User: The target is the copper chaperone PCu(A)C from Thermus islandicus: MLLTLGALVWAHGNPSDHAHGPSEGALQAEGLWVRYLAGDTAALFGTLFNPGPAPVRILGLRSSVAVKVELHRTRLDPDTGVARMEPVEAYSLAPGARLELRPGGYHIMLMGLKRPLKPGEEVQVEVLLEGGKSLRLSAPVRPAP

The starting design is an antibody Fv: VH: QVQLLESGAVLARPGTSVKISCKASGFTLTDYIMHWVKQRPGQGLEWIGGNYVFLGGAMYDPKFQGRVTITADTSTSTVFMELSSLRSEDTAVYYCARYTNSGLDYWGQGTLVTVSS VL: DIQMTQSPSSLSASVGDRVTITCKASQDIYNRLSWYQQKPEKAPKSLIYYGNKLADGVPSRFSGSGSGTDYTLTISSLQPEDFATYYCLQTLSTPWTFGGGTKVEIK

Predicted complex (target, then binder):
């Protein structure tokens, strides 16, 4: 049995669907997980991968569990050494490119959570793509350490 | 017992820098977001920025752009705020505060920074 | 940026009075509104979070109400220890913004 190792099985609806069923050509996601941070804020980590022959451009994100969902990056200012987090308005993945979502790098912020998240719960995040397409990500919430 | 203990008051000259510490006890720093709040004498509260400790970075109010650095040292459970190029309007009390559940539930005692020529 | 307009800036009241303080946000903040009490030369103390939830150890005479852009802190029967300055804070979006404060003084 193959897991979500980039095999796009699956149901049509959109080639950007995660993992299983006959999907064609869009973003794939691997090793997704959510960590509750504090207050009403959580972050989603993992890897996004463009297996297709054309660039894929991420224009936004949304989720029914949060008021705002944004791609953020942590950037070290070379002059000051200050690590600043900032939103990223749009992100392009070239053919074959990977975007690693990790602490200290790029990550997806879920802000204004509408309810507490339970460990093991699957959180759905919709990735809005150029051309009016979208991809639905599903990520389990990890328990607190 | 959650506690936030800030470093002592500072008298500084214009154009210099100050670094304030906030030592946390009673909780794991990486599980929280740690904020800094400014209050000038007789004035209201003003948000400076917040350190997302687990993510390794901070967000800032643009008004403090380029002059404030918020950092953390998880090995000592301490959060820092450094303010450079000090001006007279930087004379204020600076509070660290812990963010949880949608509020700043615990506050440091405040650090008075006085900038005088 | 989300602007927070807090009113009144000050008020005078007697022990036993009902006191109402309001904060208006420039846009919907989805109940990401908290209230703080500050006494002279002390750090602020949390009173209300999520618009209407009472923080631990806060007397039940304090209550929060409102939604959308309009939020209210009510003290149902003012006590001597309640003479202080009160602030609201929105935490939906950075930069986080405090209201200008309301000083509650003895009449």
């Amino acid at each position: 049995m193959l897991l979500t190792l980039g095999a796009l099985v699956w149901a049509h609806g959109n080639p950007s669907d995660h993992a299983h069923g006959p999907s064609e050509g869009a973003l794939q996601a691997e090793g997704l997980w959510v960590r509750y941070l504090a207050g009403d804020t959580a972050a989603l980590f993992g890897t996004l991968f463009n297996p297709g022959p054309a660039p894929v451009r991420i224009l936004g994100l949304r989720s029914s569990v949060a008021v705002k969902v944004e791609l953020h990056r942590t950037r070290l200012d070379p002059d000051t050494g200050v690590a600043r987090m900032e939103p990223v308005e749009a992100y392009s993945l070239a053919p074959g490119a990977r975007l690693e979502l990790r602490p200290g790098g790029y990550h997806i912020m879920l802000m204004g959570l509408k309810r507490p998240l339970k460990p093991g719960e699957e959180v759905q995040v919709e990735v809005l793509l150029e051309g009016g397409k979208s991809l639905r990500l599903s990520a389990p919430v990890r328990p607190a350490p | 017992q959650v506690q936030l203990l800030e470093s002592g008051a500072v008298l500084a000259r214009p154009g210099t820098s100050v670094k304030i510490s906030c030592k946390a006890s009673g909780f794991t720093l990486t599980d929280y977001i740690m904020h800094w709040v400014k209050q000038r004498p007789g004035q209201g509260l003003e948000w400076i920025g917040g350190n997302y400790v687990f993510l390794g970075g901070a967000m800032y109010d643009p008004k403090f752009q380029g002059r404030v650095t918020i950092t953390a040292d998880t090995s000592t459970s301490t959060v820092f705020m450094e303010l450079s190029s000090l001006r007279s309007e930087d004379t204020a009390v600076y509070y660290c505060a812990r963010y949880t559940n949608s509020g700043l539930d615990y506050w440091g005692q405040g650090t008075l920074v006085t900038v005088s020529s | 940026d989300i602007q927070m307009t807090q009113s009144p800036s000050s008020l005078s009241a007697s022990v036993g009075d009902r006191v109402t303080i309001t904060c208006k946000a420039s846009q919907d903040i989805y109940n990401r509104l908290s209230w703080y009490q500050q006494k002279p030369e002390k750090a602020p103390k949390s009173l209300i979070y999520y618009g209407n939830k009472l923080a631990d150890g806060v007397p039940s005479r304090f209550s929060g109400s409102g939604s959308g852009t309009d939020y209210t802190l009510t003290i149902s029967s003012l006590q001597p220890e309640d003479f202080a300055t009160y602030y609201c804070l929105q935490t939906l979006s950075t930069p986080w913004t405090f209201g200008g404060g309301t000083k509650v003084e003895i009449k």

How does it sit?

Advisor: I number the heavy chain (HC) and light chain (LC) sequentially. In CDR-H2, HC Y52, F54 and L55 cover a largely hydrophobic patch including target L37, F45, M85 and M109. HC D31 forms a salt bridge with target R35, while CDR-H3 and the LC meet the target's G39–D40 loop. All structures and outcomes here come from computational modelling, not measurement.

User: What about HC L55N, HC G57T and LC Y30F together?

Advisor: HC L55 packs against target L37, F45, M85, H107 and M109, HC G57 grazes T74, A83 and M85, and LC Y30 touches V67. The mutant ranks far lower, with no reliable binding pose. A polar residue in the hydrophobic patch is a plausible cause, though no edit is isolated.

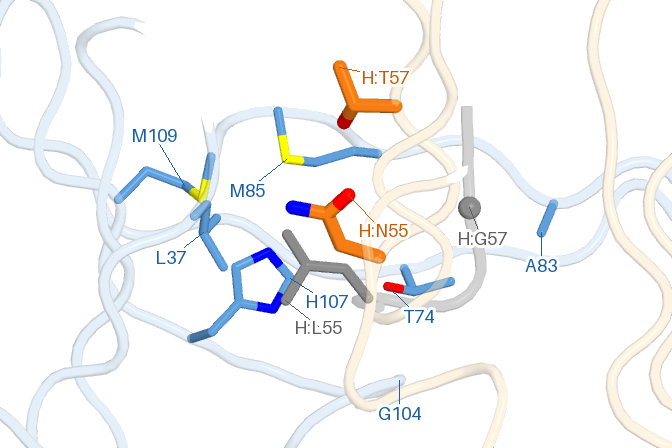
HC L55N and G57T near target L37, M85 and H107, with old side chains gray, new ones orange and target residues blue. Each close-up shows one of several predicted models, with close polar atoms joined by dashes; the description keeps to bonds found in a majority of the models.

User: And HC T30D, HC G56R and LC W96L?

Advisor: HC T30 brushes target R35, HC G56 skims T74 and A83, and LC W96 has no stable contact. This set is predicted to be beneficial and becomes the reference. HC R56 now rests on target G104, and HC D30 offers a complementary charge near R35, though hardly touching it. Either might help.

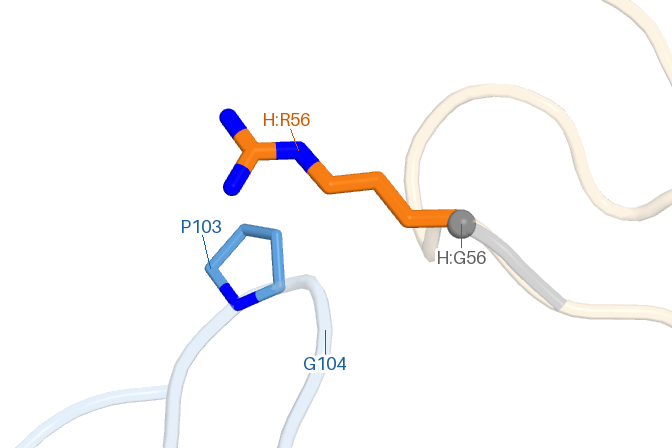
HC G56R beside target P103 and G104.

User: What do HC L55H, R56M and A58W do?

Advisor: HC L55 occupies the patch, R56 meets target G104, and A58 hydrogen-bonds backbone to backbone with target A83 and M85. The combination ranks far lower and yields no dependable pose. Histidine may suit the patch poorly, or tryptophan may crowd the backbone pairing.

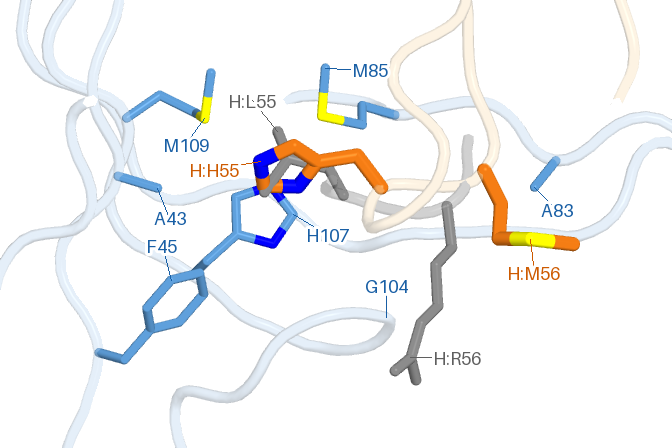
HC L55H and R56M near target F45, M85, G104 and H107.

User: How about HC T100D?

Advisor: This CDR-H3 threonine only grazes target G39. The mutant ranks higher and is the new reference. Aspartate hydrogen-bonds to the G39 backbone, probably outweighing the packing that HC Y99 and N101 lose there.

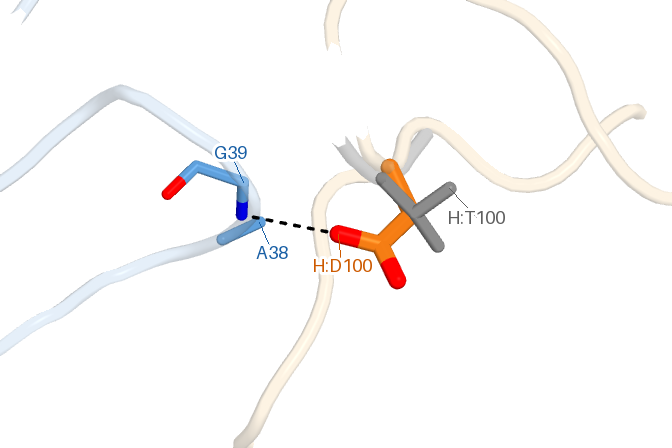
HC T100D beside target A38 and G39.

User: And LC R32S?

Advisor: The arginine forms a salt bridge with target D40 and hydrogen bonds to the backbone of G112 and L113. The edit is predicted to be neutral, so the reference stays. Serine makes no lasting contact, but new HC contacts with target R35, G39 and D40 may compensate.

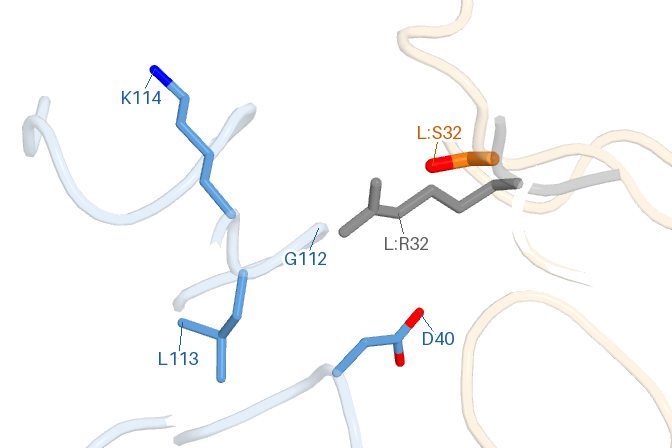
LC R32S near target D40, G112 and L113.

User: What happens with HC N101L, HC L104F and LC A55E?

Advisor: HC N101 lightly touches target G39, and the other two make no regular contact. Together they are predicted to be strongly deleterious. The contacts hardly change and do not explain the drop.

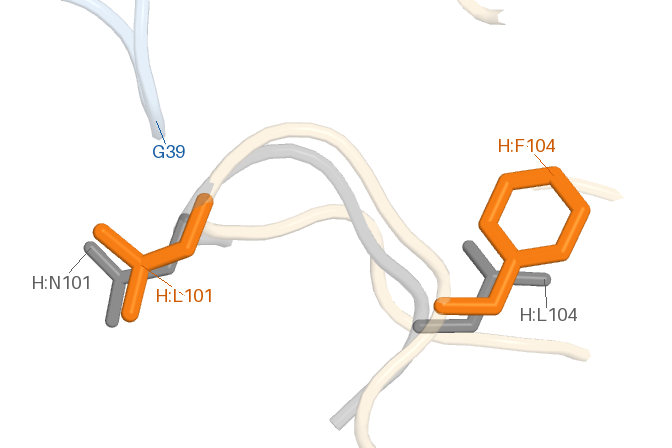
HC N101L and L104F with target G39.

User: And HC L104F and LC A55E with LC P95I?

Advisor: None of the original residues consistently touches the target. This mutant ranks higher and becomes the reference. The new side chains make no steady contact either, so the effect is presumably indirect. HC D30 and D100 gain hydrogen bonds to target R35 and G39, while LC R32 loses its salt bridge. The previous drop may therefore reflect HC N101L, or the absence of LC P95I.

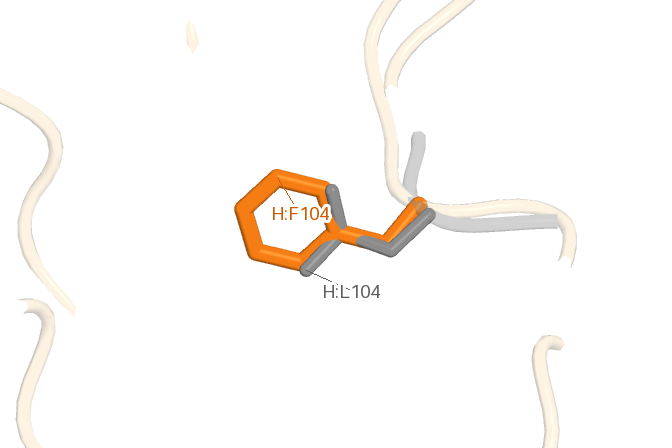
HC L104F, with no target residue close enough to draw.

User: What about HC R56L, HC D100S and LC L92T?

Advisor: In the reference, HC R56 bonds to the target's P103 backbone, HC D100 bonds to G39 and D40, and LC L92 packs against V67 and K68. The ranking is essentially unchanged, and the reference stays. HC L56 lies against target G104, HC S100 keeps the backbone-to-backbone bonds, and LC T92 just reaches K68. New contacts with target T41 and T74 may offset the losses.

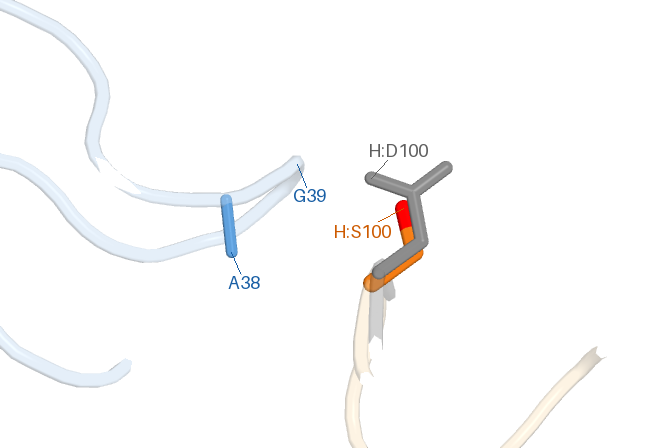
HC D100S beside target A38 and G39.

User: And HC Y52R?

Advisor: The tyrosine lies against target M85 and M109. With arginine, the design ranks far lower. It keeps both contacts and bonds to target H72, but HC F54 loses W33 and HC A58 loses its bond to A83. The methionines probably prefer an aromatic ring to a charge.

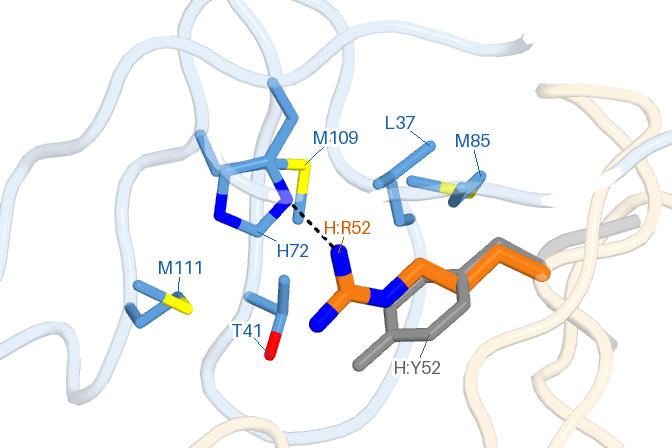
HC Y52R near target H72, M85 and M109.

User: How does HC N101R fare?

Advisor: The asparagine now packs against target G39 and bonds to the D40 backbone. The change is predicted to be neutral and is not kept. Arginine retains the packing without the bond, suggesting that bond is dispensable.

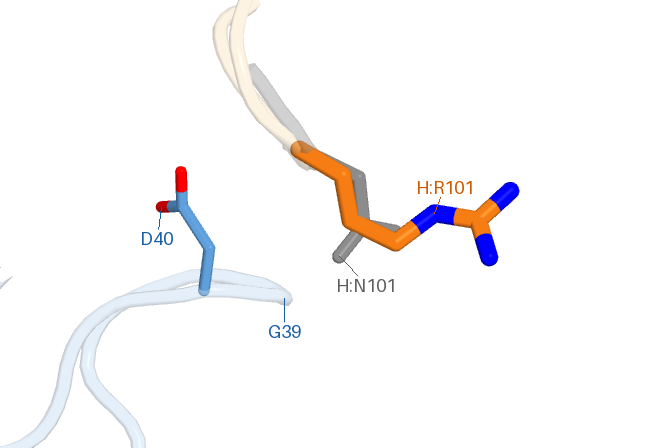
HC N101R beside target G39 and D40.

User: And HC R56L alone?

Advisor: The arginine hydrogen-bonds to the target's P103 backbone. Alone, the edit is predicted to be strongly deleterious. Leucine packs against G104 but cannot make that bond, and HC Y32 and D100 lose backbone bonds to target L37, G39 and D40. The earlier triple containing it was neutral, so the cost seems to depend on context.

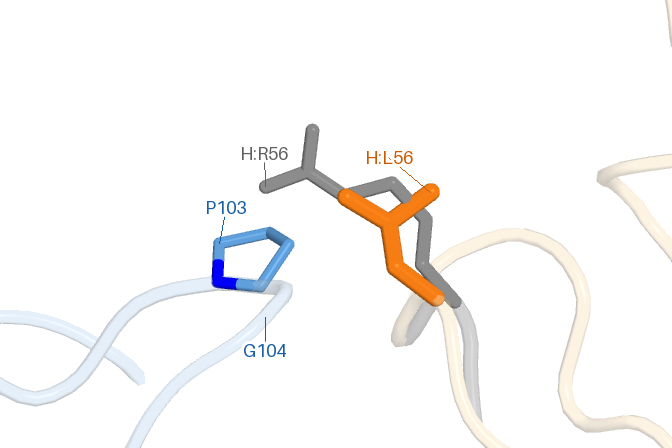
HC R56L beside target P103 and G104.

User: What does HC F54W do?

Advisor: The phenylalanine nestles among target W33, R35, L37, F45 and P103. Tryptophan ranks lower. It loses L37, and hydrogen bonds from HC D30 and N101 also disappear, perhaps because the larger ring shifts the fit.

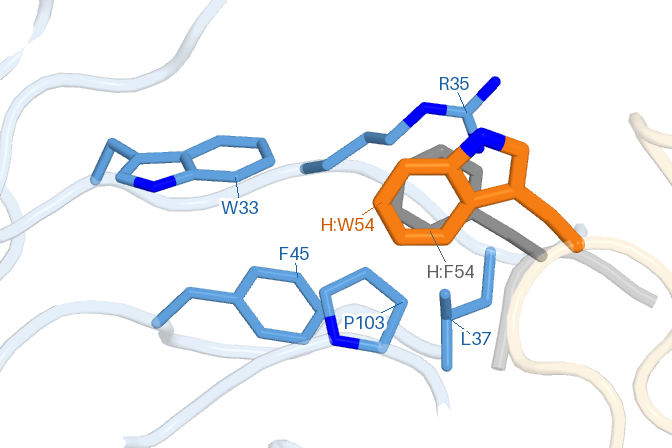
HC F54W among target W33, R35, L37, F45 and P103.

User: And HC L55S?

Advisor: Here the leucine contacts target L37, F45, M85 and H107. The prediction is strongly deleterious. Serine gains hydrogen bonds to target T74 and H107 but abandons the three nonpolar partners, and HC D31 loses its salt bridge. Polar bonds apparently cannot replace that packing.

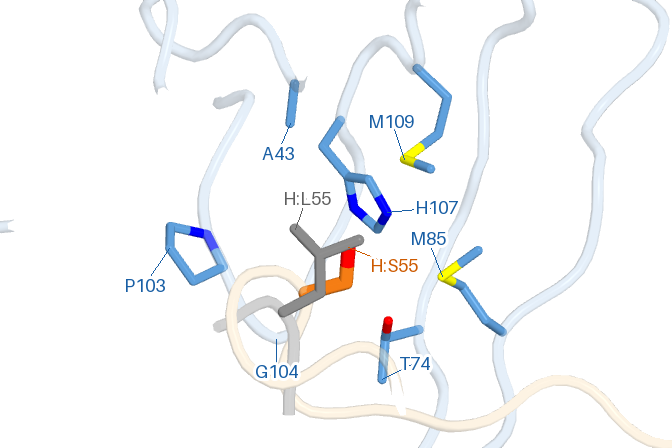
HC L55S near target T74, M85 and H107.

User: How about HC I33V?

Advisor: This CDR-H1 isoleucine leans on target A38. The mutant ranks lower. Valine, one carbon shorter, scarcely reaches A38, and HC Y99 and D100 lose contacts with the adjoining loop. The extra reach likely helps seat the binder.

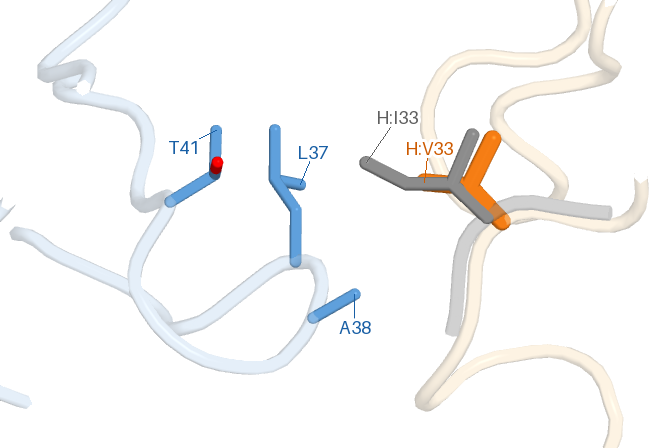
HC I33V near target L37, A38 and T41.

User: And HC F54L, HC N101G and LC Y50M?

Advisor: HC F54 fills its aromatic pocket, HC N101 meets target G39 and D40, and LC Y50 rests on D40. The trio ranks far lower. HC L54 keeps only target R35 and L37, HC G101 skims the loop, and LC M50 loses contact. Reduced packing may be responsible, but the edits cannot be separated.

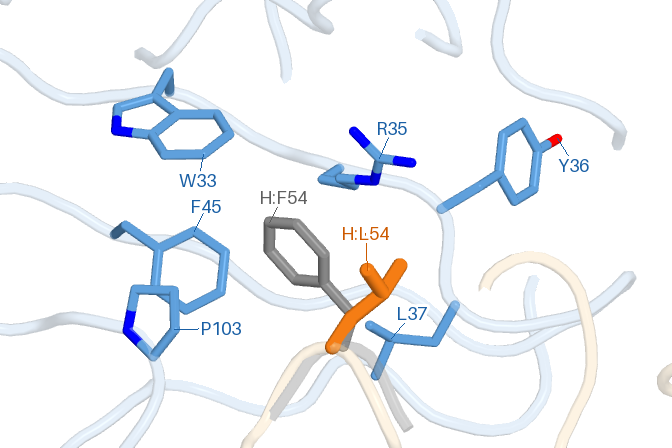
HC F54L near target W33, R35, L37 and F45.

User: Which design is best overall, and what does this target want?

Advisor: The best carries HC T30D, G56R, T100D and L104F with LC A55E, P95I and W96L. It ranks far higher than the start, with a confidently predicted interface: VH: QVQLLESGAVLARPGTSVKISCKASGFTLDDYIMHWVKQRPGQGLEWIGGNYVFLRGAMYDPKFQGRVTITADTSTSTVFMELSSLRSEDTAVYYCARYDNSGFDYWGQGTLVTVSS VL: DIQMTQSPSSLSASVGDRVTITCKASQDIYNRLSWYQQKPEKAPKSLIYYGNKLEDGVPSRFSGSGSGTDYTLTISSLQPEDFATYYCLQTLSTILTFGGGTKVEIK

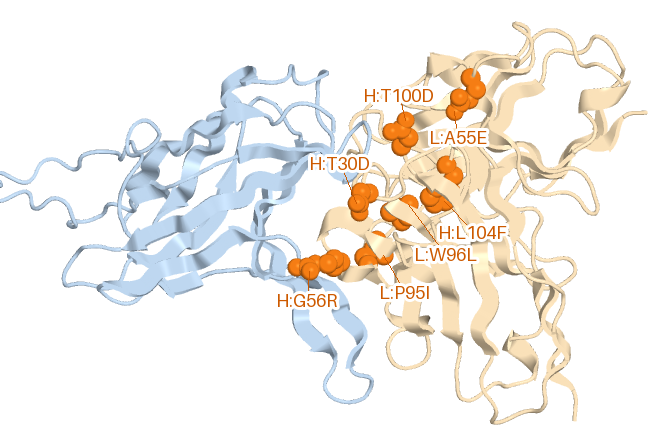
The final complex, with the target pale blue, the binder pale orange and changed side chains as orange spheres.

The predictions favor a hydrophobic CDR-H2 core: tyrosine at HC 52 against the target's methionines, phenylalanine at HC 54 by W33 and F45, and leucine at HC 55 by L37 and M85. Around it, they favor isoleucine at HC 33 on target A38, arginine at HC 56 reaching the P103 backbone, and aspartate at HC 100 bonding to G39. The best design also keeps HC D31 paired with target R35 and HC A58 bonded to A83 and M85. LC 32 and HC 101 each tolerate a different polar residue. The edits to avoid are a charge at HC 52, extra bulk at HC 54, a polar side chain at HC 55 and a shorter one at HC 33.